Researcher: How does a small protein grip a surface where greasy side chains sit beside positively charged ones? That is the problem at this site on the polyisoprenoid-binding protein YceI from Bacteroidota.

The target sequence is: MKLSLLPFIFLLSFGCYAQQITINEELTKIYFTFIDQDVEGELSGFKFTGAIDLNTIATAIFSGSVTTESLDTHNWLRSRHLRSKKYFAAKEHPRLYFKSKTITKTTAGFRVSGELTIKGITQNCIWNFTIQENNLSGTTSINTHDYNIKVYDEKARNEVSIKMILPYTK

The starting minibinder, 68 residues long, is: MTAKEALEIIKATEGEDPKTRAKVALEAYKEVTGQSEIDSDFLDEDANDEEYIDFLNEVIKSLEKLAQ

Predicted structure:
């Protein structure tokens, strides 16, 4: 003899839906400056492979890459030199990669801690992002010496600031 | 030196090996443009002939643009 009558009443509550944004890869801008010599440039061929919900930023994944060949200092000879095997080695390492590990909210936006891979070498990298109208604006600083890219003999002269502007839609 | 004078210097190297021509072209280009700010290693000493020919052609194209 089996008793099979168990009334289960489920009340479906309305959940808070995540609002994932779409990054505009084509309009993304990535600028850099070799600080000591004031050599400015840009990178392109940006691909975003992450997922971002502005309502729950700590759960976001910032993952992306750029083409090493796109390195442009607005001087063709200098750019060709920097892309060579001695420096960024664009032929052997065709993309630069970033993958987030920890994202924390800040008063101005959010901070992304993760791993940047250049020339097959991976280093920790921290981005500070602000949220503007329809852009995420991020800044960081690296030293190319840490990636075995010794543009200058003195390590301090290899400091590079990077700015990223990520247009997005909701 | 002018871009036209640099082009004549490079033309005078016709028949030399690609590496030698690329080095002459680099020095002429640097003199025309004043580009000397990164180090003297603009050319890969271990590049192949195709890479030196590509570089030589890029220098010539750049100088032709400057000469017009």

Modeller: Every structure and outcome here is a prediction rather than an experimental finding. The target presents Trp76, Leu77, Arg78, Arg80 and His81 in a helical stretch, followed by a lysine-rich loop. Binder helices 2 and 4 meet Trp76 and Leu77, while helix 3 and the loop before it reach His81, Lys86 and Tyr87. Each mutant is compared with the parent, the best design so far.

Researcher: I'm worried Tyr29Leu/Asp54Gln might wreck binding. Should I be?

Modeller: Yes, binding is predicted to worsen. Tyr29, in binder helix 2, hydrogen-bonds to target Trp76 and rests against it and Leu77, while Asp54 in helix 4 only grazes target Arg80. The mutant cannot be placed reliably, but leucine may cover this patch less well than an aromatic ring.

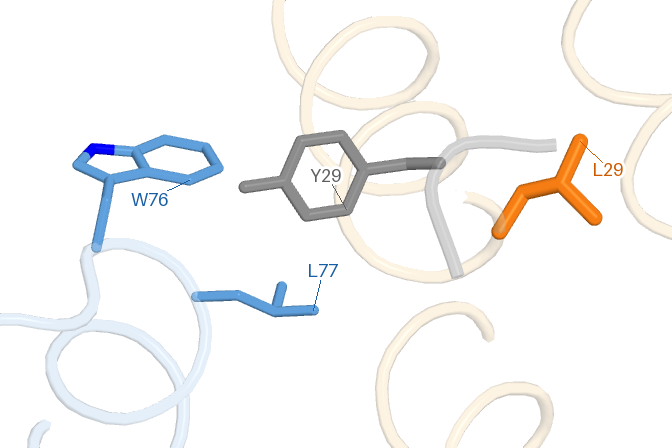
Tyr29Leu beside target Trp76 and Leu77, with the old side chain gray, the new one orange and target residues blue. The close-ups each come from a single predicted structure, whose polar contacts are dashed; only those that persist from model to model count as bonds in the text.

Researcher: Would Glu58Lys/Val59Ile compromise the binder's hold?

Modeller: Yes, a weaker hold is expected. Both helix 4 residues lie against target Trp76 in the parent, and Glu58 forms a salt bridge with target Arg80. Lysine cannot make that bridge, but with no dependable structure for the mutant, the cause stays open.

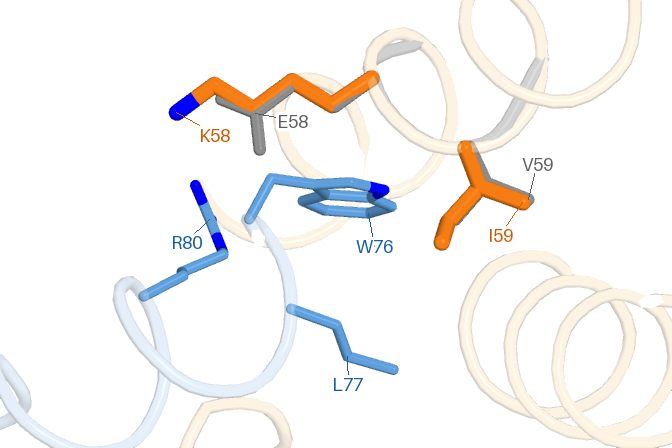
Glu58Lys/Val59Ile overlaid on the parent's pose, with target Trp76, Leu77 and Arg80.

Researcher: Suppose Phe55Tyr/Ser62Val is introduced. What happens to binding?

Modeller: It is predicted to weaken. In helix 4, Phe55 contacts target Leu77 and Arg80, and Ser62 touches and hydrogen-bonds to target Trp76. The mutations add a hydroxyl at a greasy contact and remove one at a polar contact. Either could hurt, though the new arrangement is uncertain.

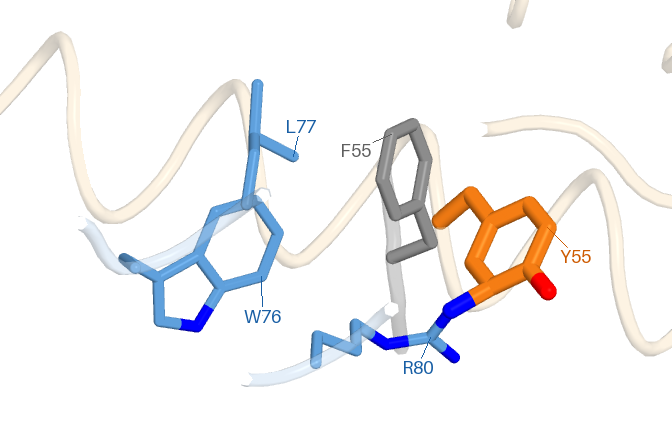
Phe55Tyr with target Trp76, Leu77 and Arg80.

Researcher: Quick question: does Ile38Asn/Glu51Lys bind better?

Modeller: No, it is modelled to bind worse. The binder's loop residue Ile38 leans on target Arg78, and Glu51 in helix 4 has a backbone hydrogen bond to target Arg80. No clear pose emerges. Asparagine may give up nonpolar packing, and lysine may be unwelcome near so many positive charges.

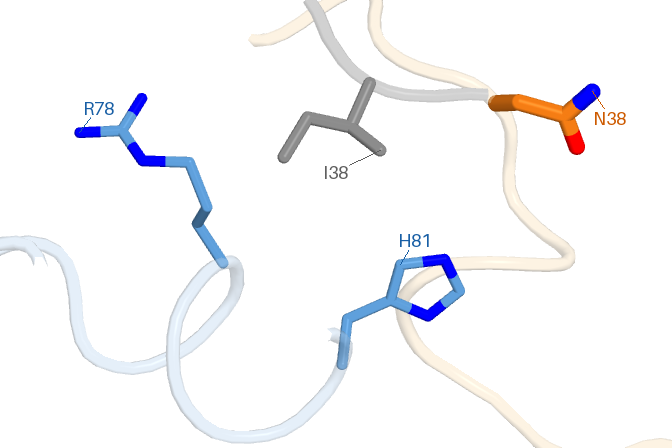
Ile38Asn superimposed on the parent's pose, with target Arg78 and His81.

Researcher: Should I worry that Glu37Gln/Phe55Tyr harms binding?

Modeller: Yes, predicted binding falls, and the mutant's placement is unsure. Binder Glu37, in a loop, has no lasting target contact, so suspicion falls on Phe55, against target Leu77 and Arg80. Both mutants with Tyr55 lose ground, suggesting that its hydroxyl fits poorly, although neither isolates it.

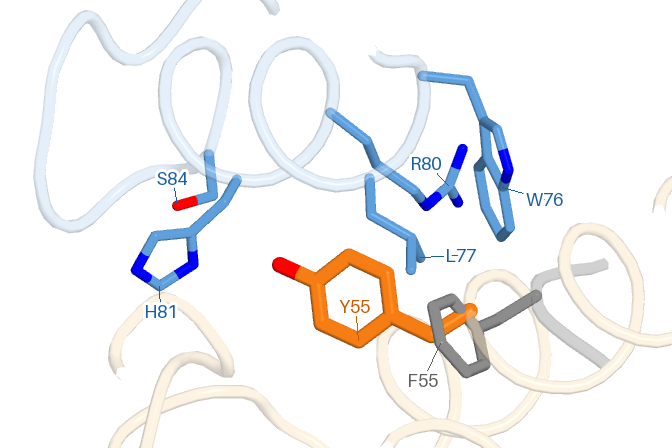
Phe55Tyr among target Trp76, Leu77, Arg80, His81 and Ser84.

Researcher: Is Glu37Ile/Asp39Gln likely to loosen the grip?

Modeller: Yes, the computed grip is looser. Of these two binder loop residues, only Asp39 has a steady partner, a hydrogen bond to target Tyr87. Glutamine is longer and neutral, so it may suit that lysine-rich target loop less well. Its own contacts cannot be assigned.

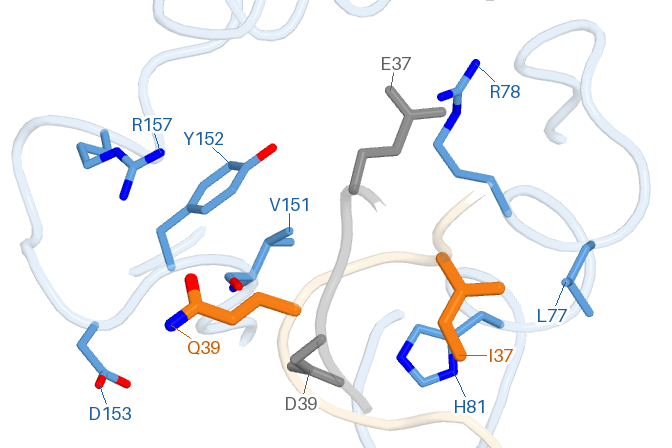
Glu37Ile/Asp39Gln laid onto the parent's pose, with target residues including Leu77, Arg78 and His81.

Researcher: Suppose the binder carries Tyr29Phe/Val59Ile. What happens?

Modeller: Binding is predicted to improve, and this becomes the parent. Phe29 gives up the hydrogen bond to target Trp76 but still lies against Trp76 and Leu77. Ile59 keeps valine's contact with Trp76 using a larger side chain. A more hydrophobic surround may suit the tryptophan, though neither mutation earns the credit alone.

Elsewhere, binder Ile38 reaches target His81, and binder Asp39 gains a salt bridge with target Lys86. Binder Phe42 trades target Leu77 for Ser84, and binder Ser62 keeps only its hydrogen bond to Trp76.

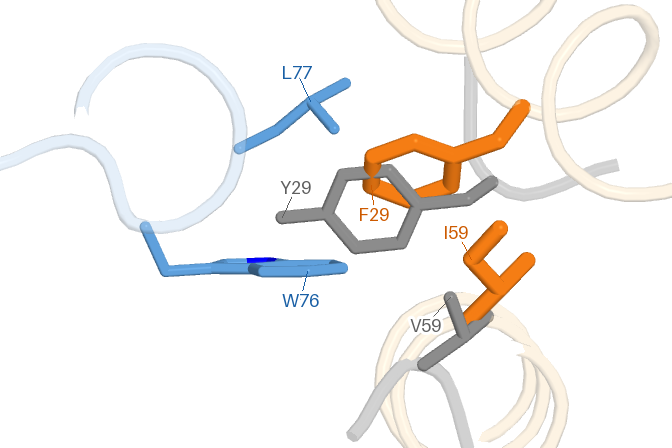
Tyr29Phe/Val59Ile with target Trp76 and Leu77.

Researcher: Does Asp39Asn/Glu58Ala make this parent bind better?

Modeller: No, predicted binding is far worse, with no trustworthy pose. Asparagine lacks the charge that binder Asp39 pairs with target Lys86, and alanine removes most of the side chain that Glu58 lays against target Trp76. Both losses plausibly matter.

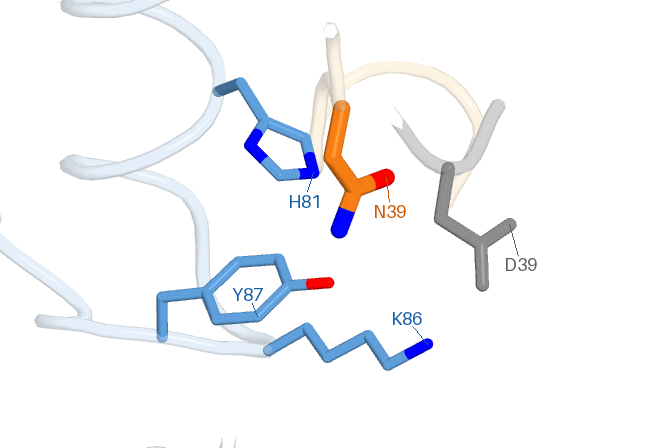
Asp39Asn overlaid on the parent's pose, with target His81, Lys86 and Tyr87.

Researcher: I'm concerned Glu58Ile/Ser62Asp might damage binding. Should I be?

Modeller: Yes, a large drop is predicted. Both parent residues face target Trp76 from helix 4, Glu58 through packing and Ser62 through a hydrogen bond. The new geometry is unresolved, but branched isoleucine may fit awkwardly, and aspartate would put a charge beside a largely nonpolar ring.

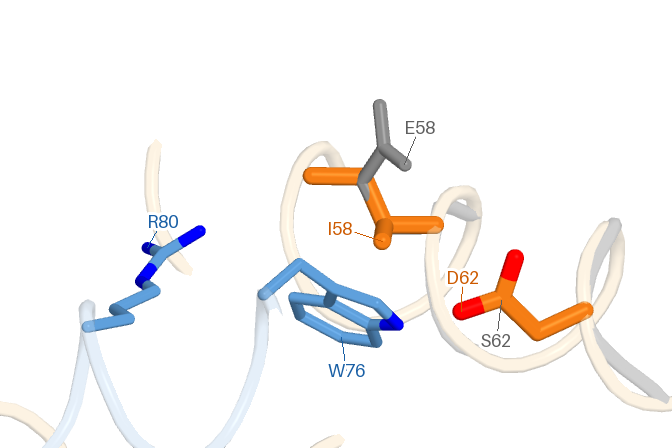
Glu58Ile/Ser62Asp set onto the parent's pose, with target Trp76 and Arg80.

Researcher: Would Phe29Tyr/Glu31His compromise the hold?

Modeller: Yes, it is expected to weaken. Tyr29 restores the hydrogen bond to target Trp76 while still touching Trp76 and Leu77, and binder Ser62 regains its packing there. Position 31, also in helix 2, has no steady target contact either way. The contacts don't explain the decline. Perhaps stripping water from the hydroxyl costs more than its bond repays, though His31 could contribute.

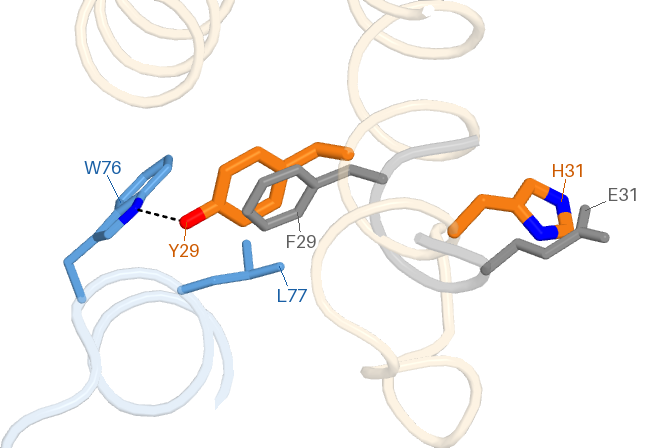
Phe29Tyr/Glu31His with target Trp76 and Leu77.

Researcher: What happens if Phe42Ser/Glu45Asp is introduced?

Modeller: Modelled binding weakens sharply, and the binder finds no convincing position. In helix 3, Phe42 sits against target His81 and Ser84, and Glu45 against target Lys85. Serine cannot fill a ring's space and aspartate has less reach than glutamate, so both may fall short of their partners.

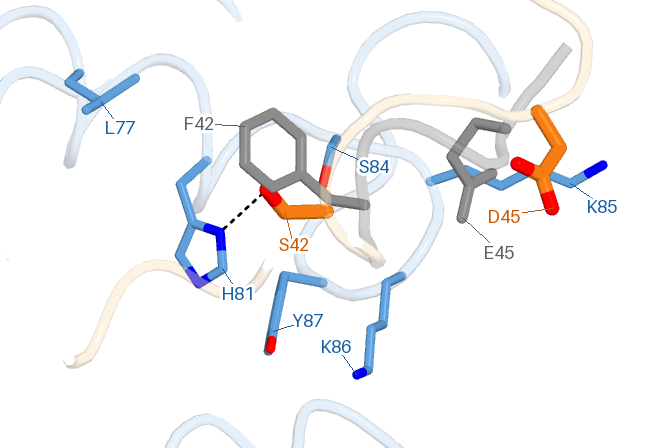
Phe42Ser/Glu45Asp with target residues including His81, Ser84 and Lys85.

Researcher: Briefly, does Gln35Met/Ser62Asn improve binding?

Modeller: No, it is computed to be much worse. Gln35, in a binder loop, hydrogen-bonds to target Asn75, as Ser62 does to target Trp76. Methionine lacks glutamine's amide, and asparagine is bulkier than serine. Both bonds may suffer, but the mutant's pose is too uncertain to tell.

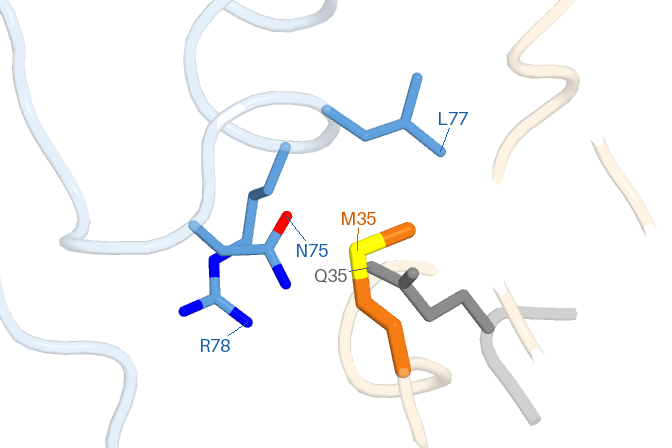
Gln35Met with target Asn75, Leu77 and Arg78.

Researcher: Is there reason to fear Ile38Val/Glu45Leu will spoil binding?

Modeller: Yes, predicted binding falls steeply. Binder Ile38 nestles among target Leu77, Arg78 and His81, where even one carbon less could leave a gap. Leu45 removes a negative charge beside target Lys85. Without a reliable pose, I cannot divide the blame.

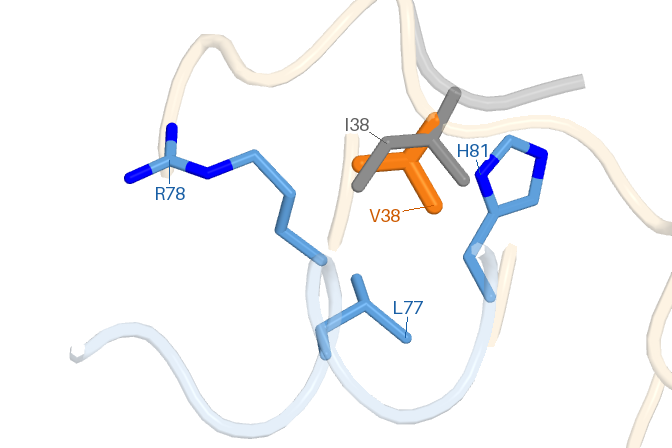
Ile38Val superimposed on the parent's pose, with target Leu77, Arg78 and His81.

Researcher: Would Ile38Glu/Glu58Lys undermine the grip?

Modeller: Yes, severely, according to the prediction, which settles on no clear arrangement. Glutamate might seem a partner for target Arg78, but Ile38 also covers target Leu77 and His81, and burying a charge there is probably costly. Lys58 alters a neighbour of target Trp76 at the same time.

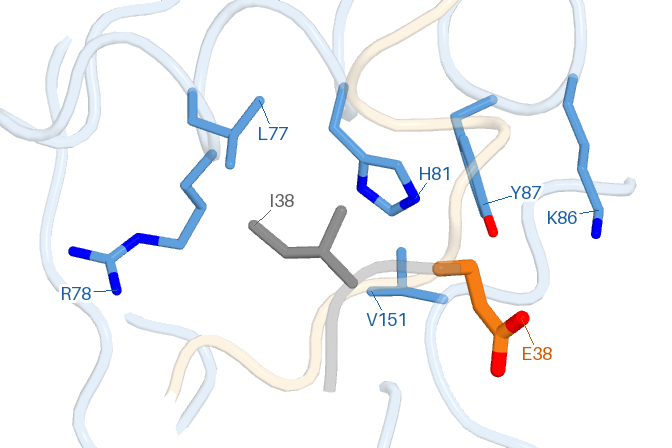
Ile38Glu laid onto the parent's pose, with target residues including Leu77, Arg78 and His81.

Researcher: Suppose Phe55Glu/Glu58Val goes in. How does binding respond?

Modeller: It is expected to weaken greatly. Binder Phe55 spans target Trp76, Leu77 and Arg80 in this parent, with Glu58 also against Trp76. The mutant's contacts are unknown, but a carboxylate probably substitutes poorly for a hydrophobic ring, and valine shortens the reach at 58.

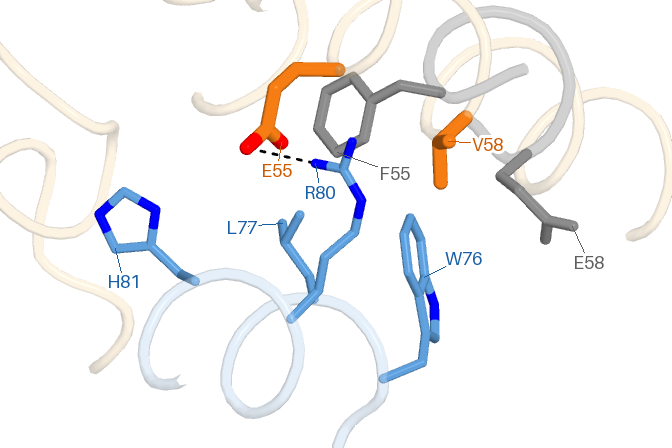
Phe55Glu/Glu58Val with target Trp76, Leu77, Arg80 and His81.

Researcher: Does Gln35His/Glu51Asp bind the target better?

Modeller: No, far worse in the prediction, with no well-defined pose. Binder Gln35 hydrogen-bonds to target Asn75, and in this parent Glu51 forms a salt bridge with target Lys91. Histidine stays polar and aspartate stays negative, so the trouble may lie in shape and reach.

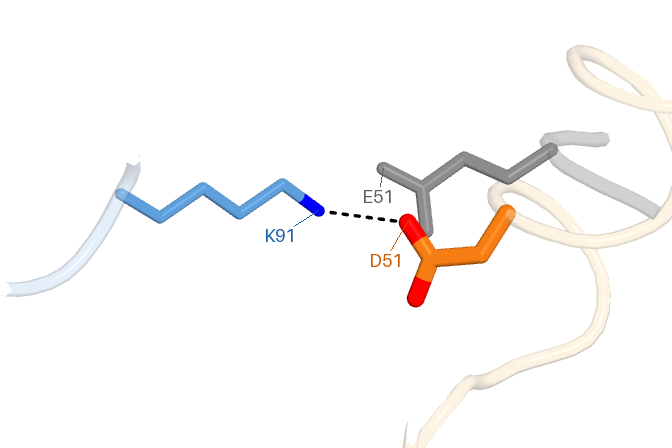
Glu51Asp with target Lys91.

Researcher: I'm worried Asp46Ile/Glu58Arg might wreck binding. Should I be?

Modeller: No, binding is predicted to strengthen, and both mutations carry forward. Loop position 46 goes from brushing target Lys85 to brushing Arg80. Arg58 lies against target Trp76 as glutamate does, and its flat, charged end may pair well with the ring, though its effect is not isolated.

Binder Asp39 gains a hydrogen bond to target Tyr87, Glu45 meets target Ser84, and Phe42 shifts from target Ser84 to Arg80. Meanwhile binder Phe55 leaves Arg80, and Glu51 loses its bridge to target Lys91.

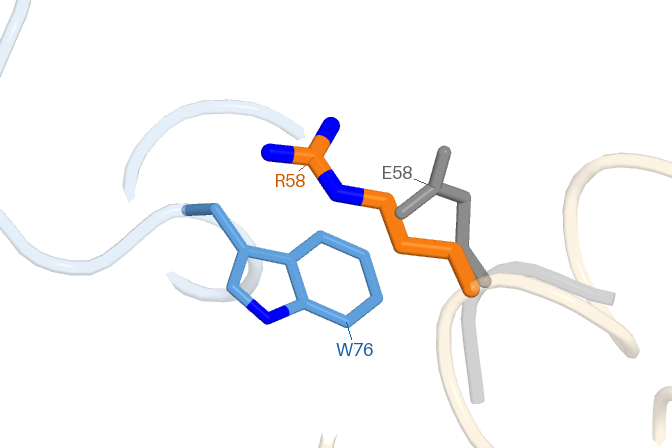
Glu58Arg with target Trp76.

Researcher: Would Ala47Asp/Phe55Ile compromise the hold?

Modeller: Unlikely; the modelled hold tightens, making this the parent. Ala47, in a binder loop, has no steady partner, whereas Asp47 forms a salt bridge with target Lys91. Ile55 stays hydrophobic, keeping target Trp76 while letting go of Leu77. Binder Gln35 now touches Leu77, and Asp39 gains packing and a backbone hydrogen bond with target His81. The new charge pair may help, as may a smaller residue at 55 letting the binder settle.

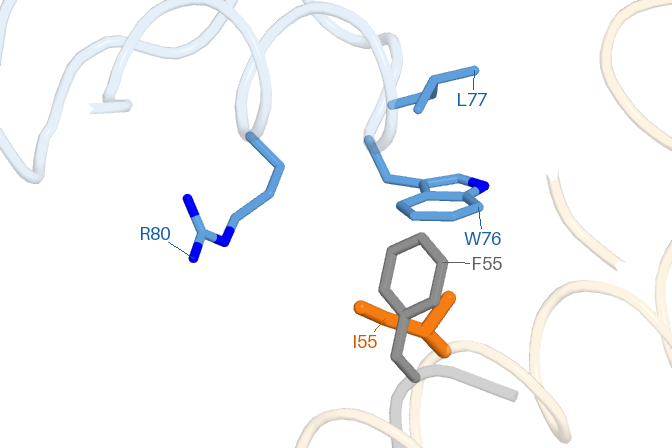
Phe55Ile with target Trp76, Leu77 and Arg80.

Researcher: Suppose Lys30Met/Ile46Thr is introduced. What happens?

Modeller: Predicted binding becomes much weaker. Position 30 in helix 2 only skims target Leu77 before and after, and position 46 moves its faint contact from target Arg80 to Lys91. The losses lie elsewhere: binder Phe29 leaves target Trp76, Gln35 leaves target Leu77, and Asp39 loses its backbone bond to target His81. These peripheral residues may influence how the binder seats.

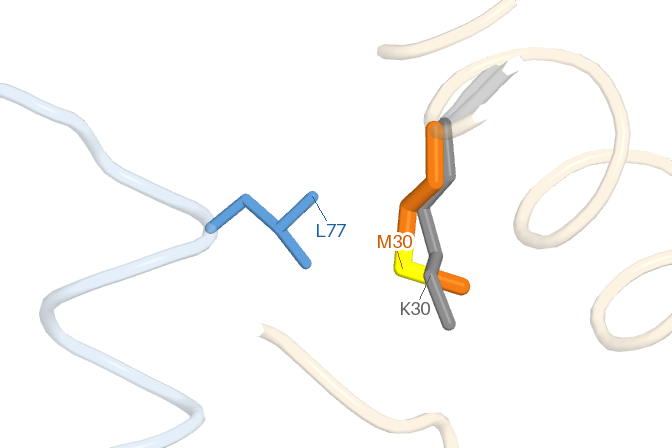
Lys30Met with target Leu77.

Researcher: Which design ranks best overall?

Modeller: The one carrying Tyr29Phe/Asp46Ile/Ala47Asp/Phe55Ile/Glu58Arg/Val59Ile, which is predicted to bind far better than the start.

Its sequence is: MTAKEALEIIKATEGEDPKTRAKVALEAFKEVTGQSEIDSDFLDEIDNDEEYIDILNRIIKSLEKLAQ

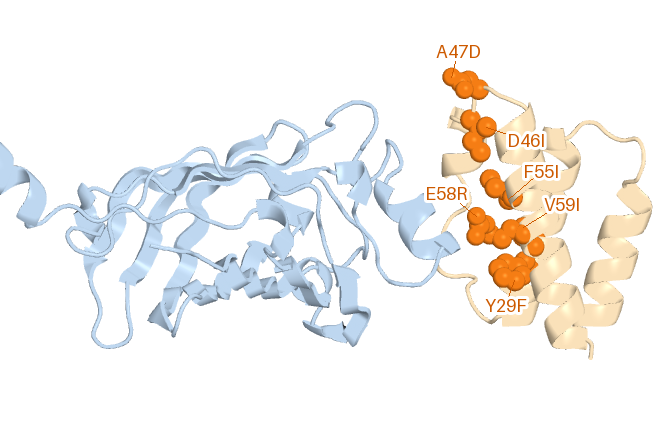
The whole final complex, with the target pale blue, the binder pale orange and side chains that differ from the start as orange spheres.

Researcher: What does this target want from a binder?

Modeller: The predictions favor a largely hydrophobic centre. Binder Phe29, Ile55, Ile59 and the long side chain of Arg58 surround target Trp76. Binder Leu26, Phe29, Ile38 and Phe42 cover target Leu77, and the last two also meet target His81.

Around that centre, they favor acidic and polar groups with suitable reach. Binder Asp39 and Asp41 pair with target Lys86, Asp47 with target Lys91, and Glu51 with target Arg80. Hydrogen bonds join binder Gln35 to target Asn75, Asp39 to target Tyr87, and Glu45 to the backbone of target Lys85.

They disfavor mutants with tyrosine at binder position 29 or 55, a charge at 55, smaller or polar residues at 38 and 42, a neutral amide at 39, or the tested replacements for Gln35 and Ser62. Charge alone is a poor guide at 58, where arginine appears in an improved mutant and lysine only in poorer ones. Because the mutations come in pairs, each single-position preference remains an inference.